The starting design is a helical minibinder of 74 residues, set against an Rrf2 family transcriptional regulator from Levilactobacillus.

Target sequence: MKYSYKLSDAIHILVYIYIAPQGLLDSQTIAASIGANPSVVRRLMATLKHTGLIISHAGAAEPRLACDPHDITLLEVARAVEPGQMLYHVDPRTNADCPVGAHIQQTLDAAYTRIQRAAEAEMRQLTVADMIQDVQDRHQQVS

Starting binder sequence: MEEQVKKLRRAFLKTARETESILLTDMFEHRVKNLLKEAKGKNRENLEALLKEIRKHKAYLMRLRRRRERRNNQ

Predicted complex (target, then binder):
Amino acid sequence: MKYSYKLSDAIHILVYIYIAPQGLLDSQTIAASIGANPSVVRRLMATLKHTGLIISHAGAAEPRLACDPHDITLLEVARAVEPGQMLYHVDPRTNADCPVGAHIQQTLDAAYTRIQRAAEAEMRQLTVADMIQDVQDRHQQVS
Amino acid sequence: MEEQVKKLRRAFLKTARETESILLTDMFEHRVKNLLKEAKGKNRENLEALLKEIRKHKAYLMRLRRRRERRNNQ
């Protein structure tokens, strides 16, 4: 399975643009914080703008959150940058003539759906505000 | 880069006047250190001077935090 970092990078962007002062909000500076290519950051920011999570104007380099970070759940961010993504996928290859193979895909689909729903329920309880607070708390502890 | 350094210094001074944030001060320090990796000549000199200003401000903020912590622990 190949890992996608889109959710991680998107949350990082949202946290960064909320915390960062004026003068540190250009895409090159944001990309340096993430450790990613600026083109990756611009593409993610375009997605976040298109889905209504950030507001920005071309050439102004002053992106901001579109609403209160307490109102932005991690589930909303995940759906914005990876719509329809599941944690686990049932292998579509099976021998349907075998008694196990005839039923295993439905069995796993039900189990994976339960896991997905539990993960989404937790993501609905976590907000961008929680992420901001945690970053700030951790920095205070080591500064 | 010359304009970039000027804008960065103005942004730092504005932040330092308006807030007492160790986190934001560290963010400016991080940015300046990154730019210093590429900087040459006058740009390097200006960035080194700005880094000193940032570190001086951080030292001030750390003294304020220590003073507040002593009061809270008494």
């Amino acid at each position: 399975m190949k890992y996608s970092y889109k959710l991680s990078d998107a949350i990082h962007i949202l946290v960064y643009i909320y915390i960062a002062p004026q003068g540190l909000l250009d895409s090159q500076t944001i990309a340096a914080s993430i450790g990613a290519n600026p083109s990756v950051v611009r593409r993610l920011m375009a997605t976040l703008k298109h889905t209504g999570l950030i507001i920005s104007h071309a050439g102004a380099a002053e992106p901001r959150l579109a609403c209160d970070p307490h109102d932005i759940t991690l589930l909303e961010v995940a759906r914005a940058v990876e719509p329809g993504q599941m944690l686990y996928h049932v292998d579509p290859r099976t021998n349907a003539d075998c008694p196990v193979g005839a039923h295993i895909q439905q069995t796993l689909d039900a189990a994976y759906t339960r896991i997905q729903r539990a993960a989404e329920a937790e993501m609905r309880q976590l907000t961008v505000a929680d992420m901001i607070q945690d970053v700030q708390d951790r920095h205070q502890q080591v500064s | 880069m010359e304009e970039q350094v000027k804008k960065l210094r103005r942004a730092f001074l504005k932040t330092a006047r308006e807030t007492e944030s160790i986190l934001l001060t560290d963010m400016f320090e991080h940015r300046v250190k990154n730019l210093l990796k590429e900087a040459k000549g006058k740009n390097r000199e200006n960035l080194e001077a700005l880094l000193k200003e940032i570190r001086k401000h951080k030292a001030y903020l750390m003294r304020l935090r220590r003073r507040r912590e002593r009061r809270n622990n008494q």

Binder helix 2 makes most of the contacts. Its Leu23, Leu24, Met27 and Phe28 cover a largely nonpolar target patch of Tyr16, Ile19, Ala20, Pro21 and Leu24, while its Asp26 and Arg31 hydrogen-bond to target His139 and Thr29, respectively. From helix 3, Met62 and Arg65 reach the target's last residue, Ser143. All structures and binding outcomes here are computed, not measured.

The first mutant, N34H on helix 2, is predicted to be neutral. Histidine rests against target Ala32, which asparagine only grazes, but the added contact brings no clear benefit.

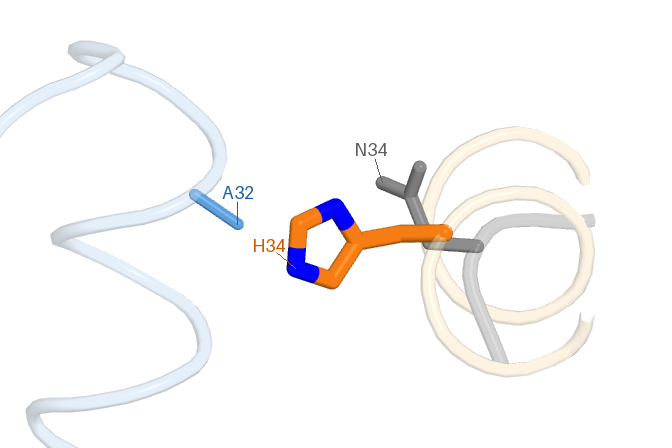
N34H beside target Ala32, with the old side chain gray, the new one orange and target residues blue. Here and below, any dashes link polar atoms that lie close in one sampled model; the discussion ignores those that don't recur across predictions.

R31W, also on helix 2, ranks far worse. Arginine lies along target Leu24 and Thr29 and hydrogen-bonds to the latter, whereas the mutant cannot be placed reliably on the target. A rigid indole probably fits poorly where a flexible chain with a polar tip sits.

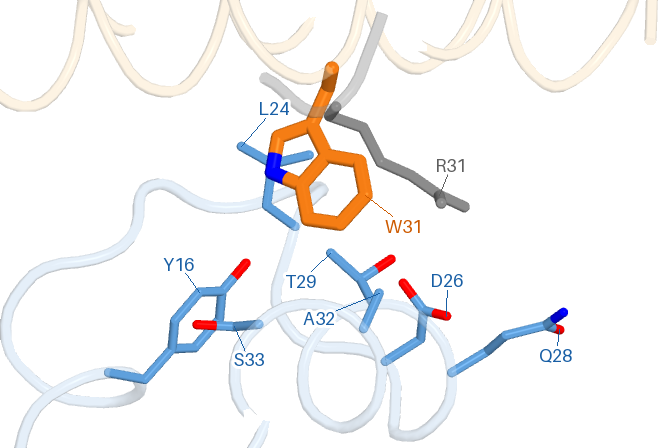
R31W among target residues including Leu24, Asp26 and Thr29.

On helix 3, R65E is predicted to be deleterious. Arginine hydrogen-bonds to target Ser143, including its backbone, while glutamate merely brushes Gln140. A hydrogen-bond donor plausibly suits this chain end better than an acid does.

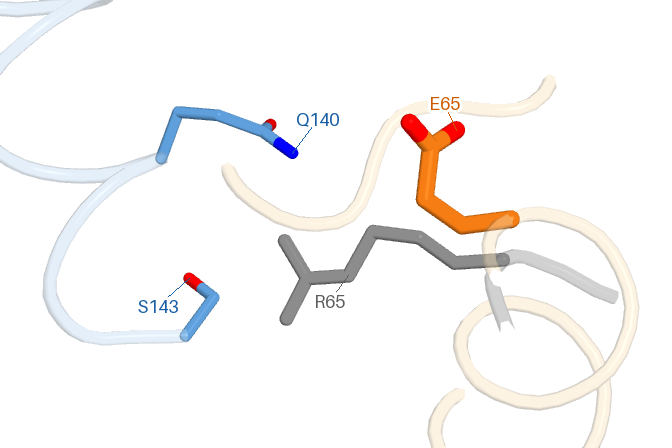
R65E with target Gln140 and Ser143.

The H30F mutant ranks better and becomes the current lead. Histidine at this helix 2 position has no lasting contact, but phenylalanine settles against target Ala32 and Ser33. These small residues likely leave room for a nonpolar ring to lie against their helix.

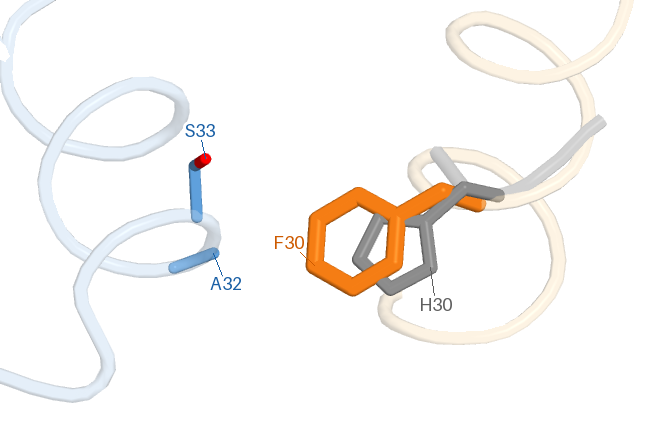
H30F with target Ala32 and Ser33.

R67E leaves the ranking essentially unchanged. Neither side chain at this helix 3 position engages the target, which may be why reversing the charge is tolerated.

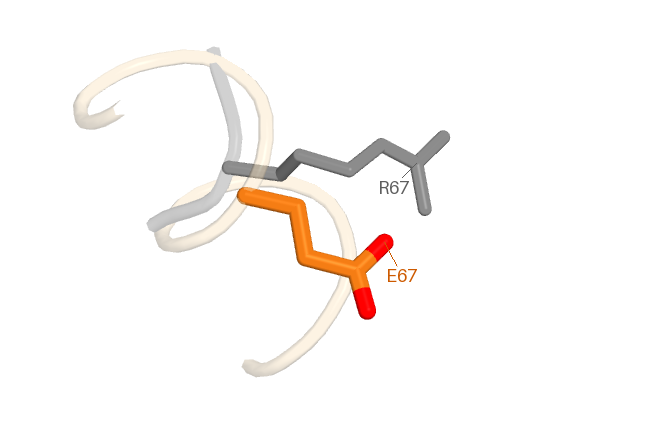
R67E, with no target residue near enough to draw.

Together, M27V and M62L are predicted to be strongly deleterious. In the current lead, Met27 touches target Tyr16 and Ala20, and Met62 touches Ser143; the mutant has no dependable docking arrangement. Valine may be too short for the patch, though the two edits cannot be separated.

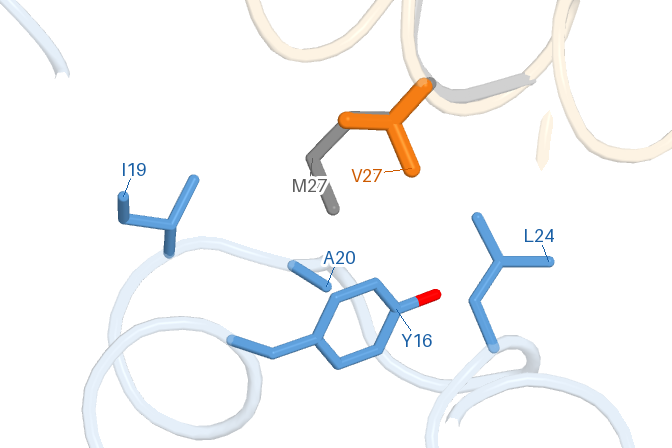
M27V with target Tyr16, Ile19, Ala20 and Leu24.

The mutant combining M27Q, F30E and R65F ranks far worse, and its position on the target is uncertain. Two nonpolar contact residues on helix 2 turn polar, and the helix 3 donor to target Ser143 disappears. Any of these could contribute.

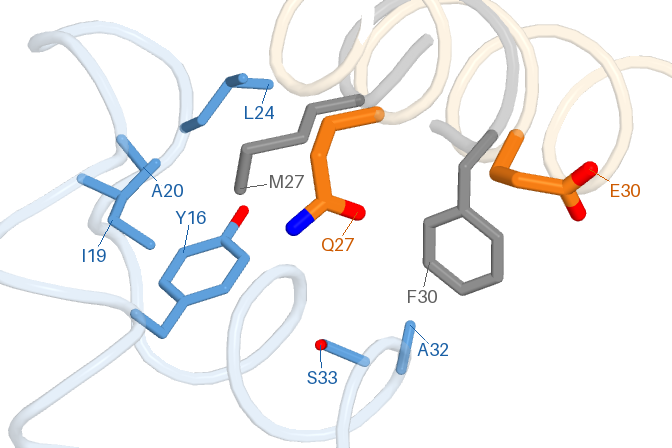
M27Q and F30E with target residues including Tyr16, Ala20, Ala32 and Ser33.

K14L with N34V is predicted to bind much more weakly. On helix 1, leucine drops lysine's faint contact with target Gln22. Valine meets target Ala32, and binder Arg65 gains a hydrogen bond to the backbone of target Gln140. These modest shifts do not explain so large a loss.

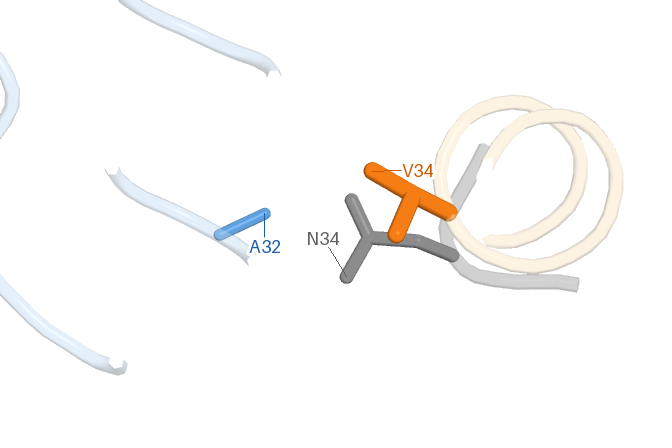
N34V beside target Ala32.

L23Q, F28V and R65L together also rank far worse. In the current lead, Leu23 leans on target Gln136 and His139, Phe28 covers target Pro21 and Leu24, and Arg65 bonds to Ser143. No trustworthy binding mode emerges for the mutant, perhaps because all three footholds change at once.

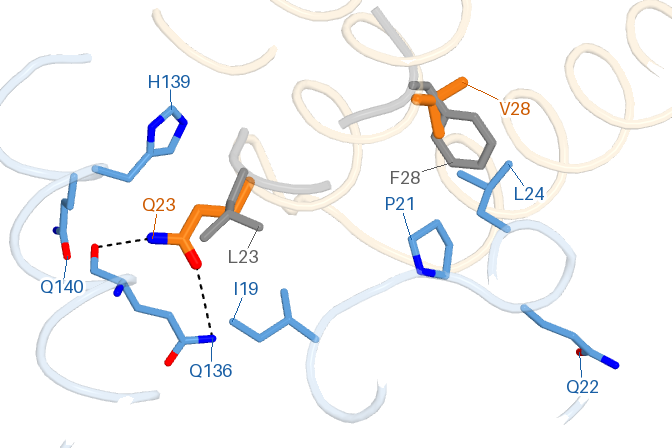
L23Q and F28V with target residues including Pro21, Leu24, Gln136 and His139.

The helix 2 edits L23M, L24V and R31K are jointly predicted to be beneficial, and all are carried forward. Met23 adds target Ile19 to its contacts with Gln136 and His139, while the smaller Val24 gives up Ile19 but keeps Pro21. Lys31 preserves arginine's contacts and adds a salt bridge to target Asp26. The gain cannot be assigned to any one edit.

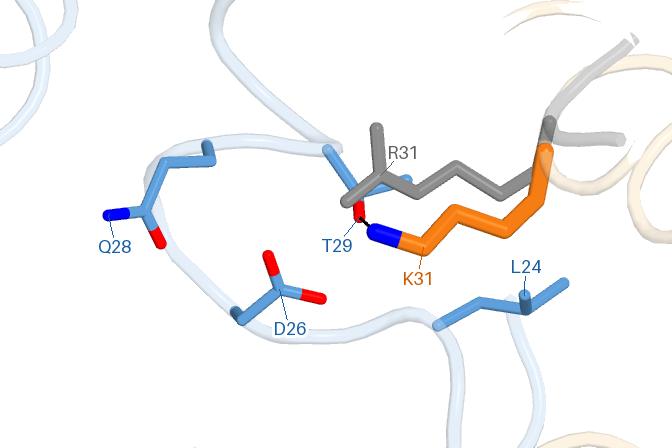
R31K with target Leu24, Asp26, Gln28 and Thr29.

F30L ranks worse than the current lead. Leucine fails to hold the ring's contacts with target Ala32 and Ser33. Nearby, binder Met27 loses target Ile19, and Lys31 loses both its salt bridge and its packing against Thr29. Hydrophobicity alone seems insufficient at position 30.

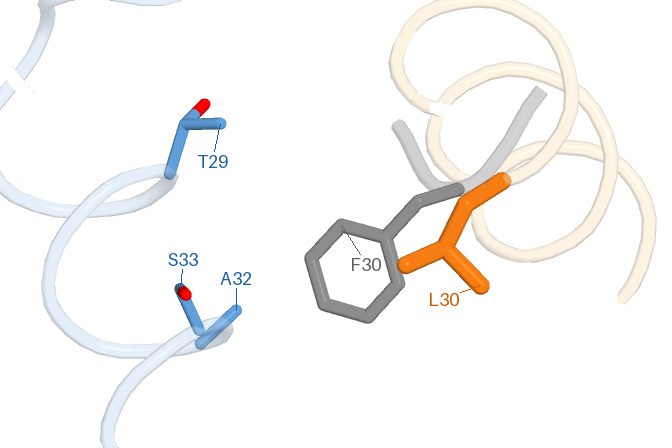
F30L with target Thr29, Ala32 and Ser33.

Weaker binding is predicted for M62N with R65N. Both helix 3 positions lose hold of target Ser143. Asparagine can donate hydrogen bonds, but it is probably too short to deliver them here.

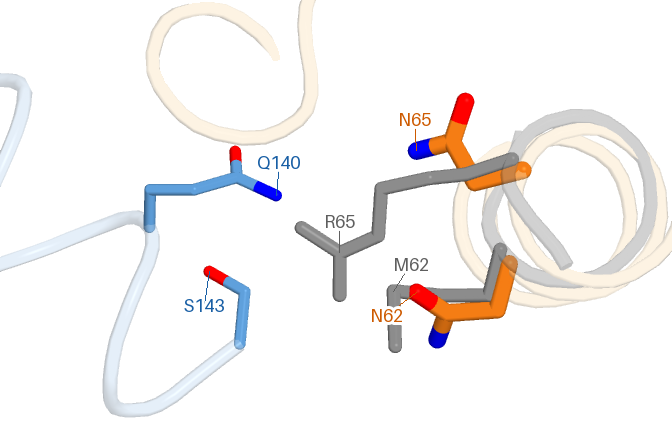
M62N and R65N with target Gln140 and Ser143.

K31S is predicted to be deleterious. Serine only skims target Leu24 and Thr29, and forms neither the hydrogen bond to Thr29 nor the salt bridge to target Asp26. This suggests that the position needs length as well as polarity.

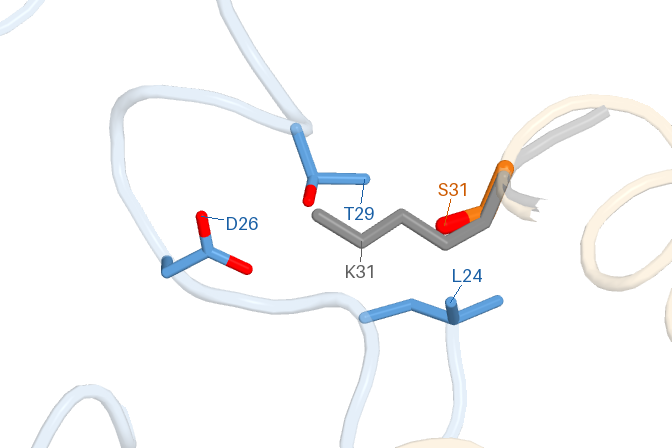
K31S with target Leu24, Asp26 and Thr29.

A mutant carrying M27Y, F28I and K31Y ranks far worse. The original residues span target Tyr16, Ile19, Ala20, Pro21, Leu24 and Thr29, and without them the complex cannot be modelled with confidence. Two new rings may crowd helix 2's contact face, and isoleucine may cover less than phenylalanine, but no cause is isolated.

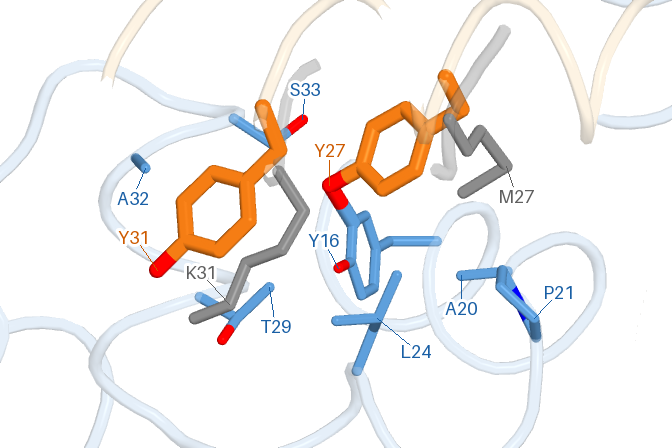
M27Y and K31Y with target residues including Tyr16, Ala20, Leu24 and Thr29.

E20D is predicted to be neutral. It shortens an acidic side chain in a binder loop, and neither version keeps contact with the target.

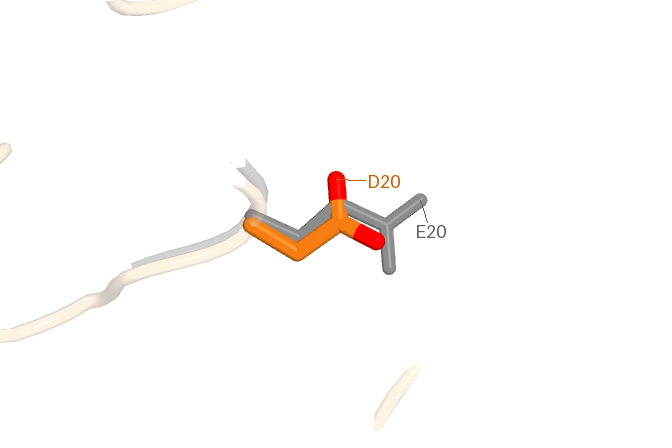
E20D, with no target residue close enough to show.

With F30N, the design is predicted to bind more weakly. Asparagine does not engage target Ala32 or Ser33, binder Met27 slips off target Ile19, and Lys31 loses its salt bridge. As with leucine, the broad nonpolar ring appears to be what is missing.

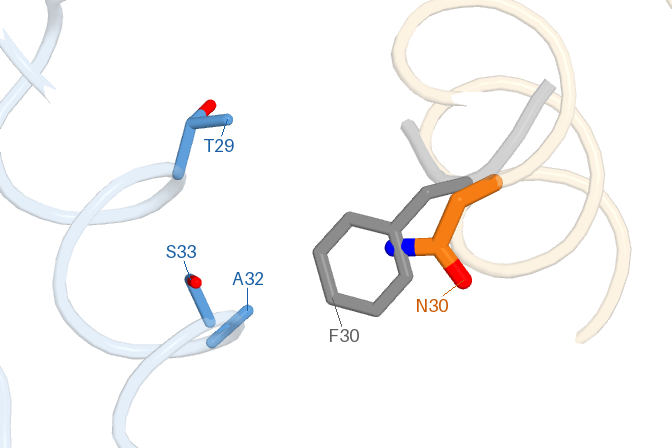
F30N with target Thr29, Ala32 and Ser33.

V24A with M62R is predicted to bind more tightly, making this mutant the current lead. Alanine still touches target Pro21, and arginine replaces methionine's packing against Ser143 with a hydrogen bond to its backbone. Binder Met23 gains target Val135, although Met27 loses Ile19 and Lys31 its salt bridge. The new hydrogen bond or a slight resettling of helix 2 could be responsible.

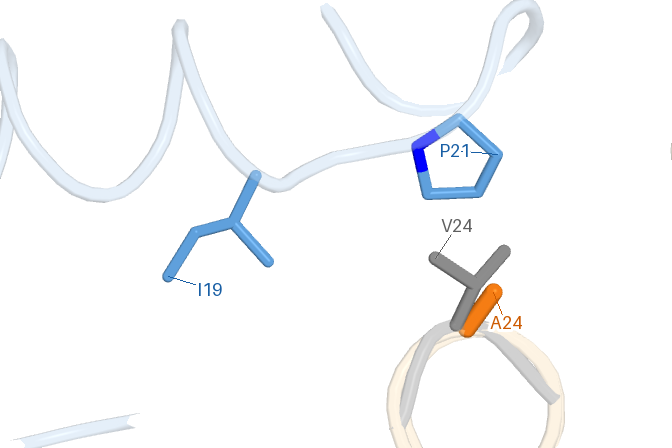
V24A with target Ile19 and Pro21.

The combination of K14V, F30L and R62Q ranks worse. Gln62 keeps the backbone hydrogen bond to target Ser143, but Val14 loses a marginal contact with Gln22, Leu30 leaves Ala32 and Ser33, and Lys31 no longer rests against Thr29. F30L is a likely contributor, since it also ranks worse alone.

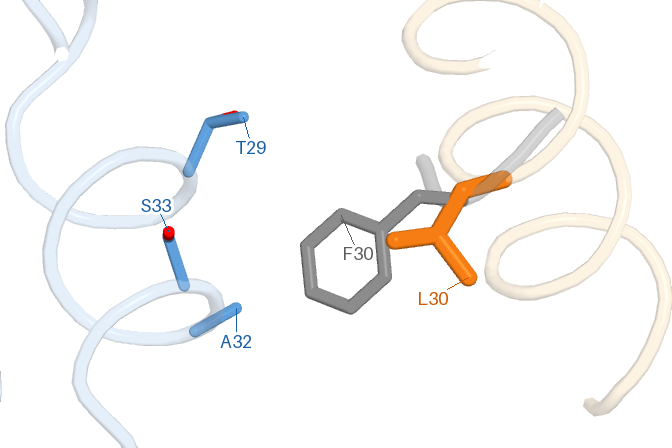
F30L with target Thr29, Ala32 and Ser33.

D26M, on helix 2, is predicted to be strongly deleterious. Methionine still lies against target His139 but forfeits aspartate's hydrogen bond to it, and binder Met23 loses target Val135. Lys31 regains its salt bridge to the target's own Asp26, without rescuing the design. The polar pairing with His139 seems to matter more.

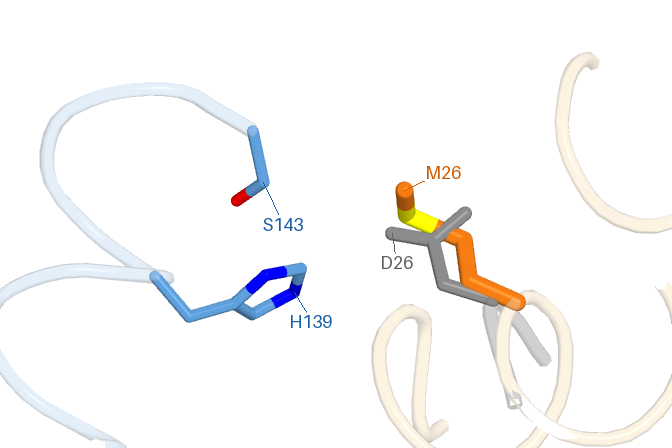
D26M with target His139 and Ser143.

The best design overall is the lead produced by V24A and M62R. It differs from the start by L23M, L24A, H30F, R31K and M62R, ranks far better, and has a confidently predicted interface, which also includes binder Thr15 against target Pro21.

Final binder sequence: MEEQVKKLRRAFLKTARETESIMATDMFEFKVKNLLKEAKGKNRENLEALLKEIRKHKAYLRRLRRRRERRNNQ

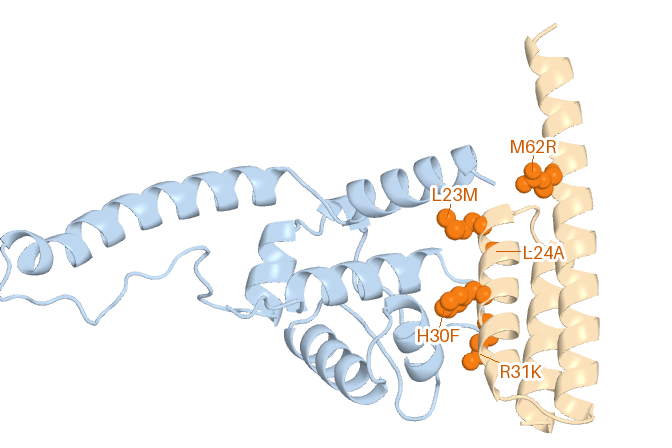
The final complex, with the target pale blue, the binder pale orange and side chains that differ from the start as orange spheres.

For this target, the predictions favor a helix 2 face that combines nonpolar coverage with well-placed polar groups. Binder position 26 is best served by aspartate, bonding to target His139, and position 30 by phenylalanine over Ala32 and Ser33. Position 31 favors a long, flexible, basic side chain that lies along target Leu24 and bonds to Thr29; its salt bridge appears dispensable.

Binder Met23, Met27 and Phe28 supply much of the remaining coverage, and position 24 can be as small as alanine, though these positions are only ever edited in combination. On helix 3, the predictions favor long hydrogen-bond donors at 62 and 65, both arginine in the best design, reaching target Ser143.

The modelled results argue against methionine at binder position 26, leucine or asparagine at 30, tryptophan or serine at 31, and glutamate at 65. Every mutant that replaces Met27 or Phe28 also ranks far worse, so both are safest kept.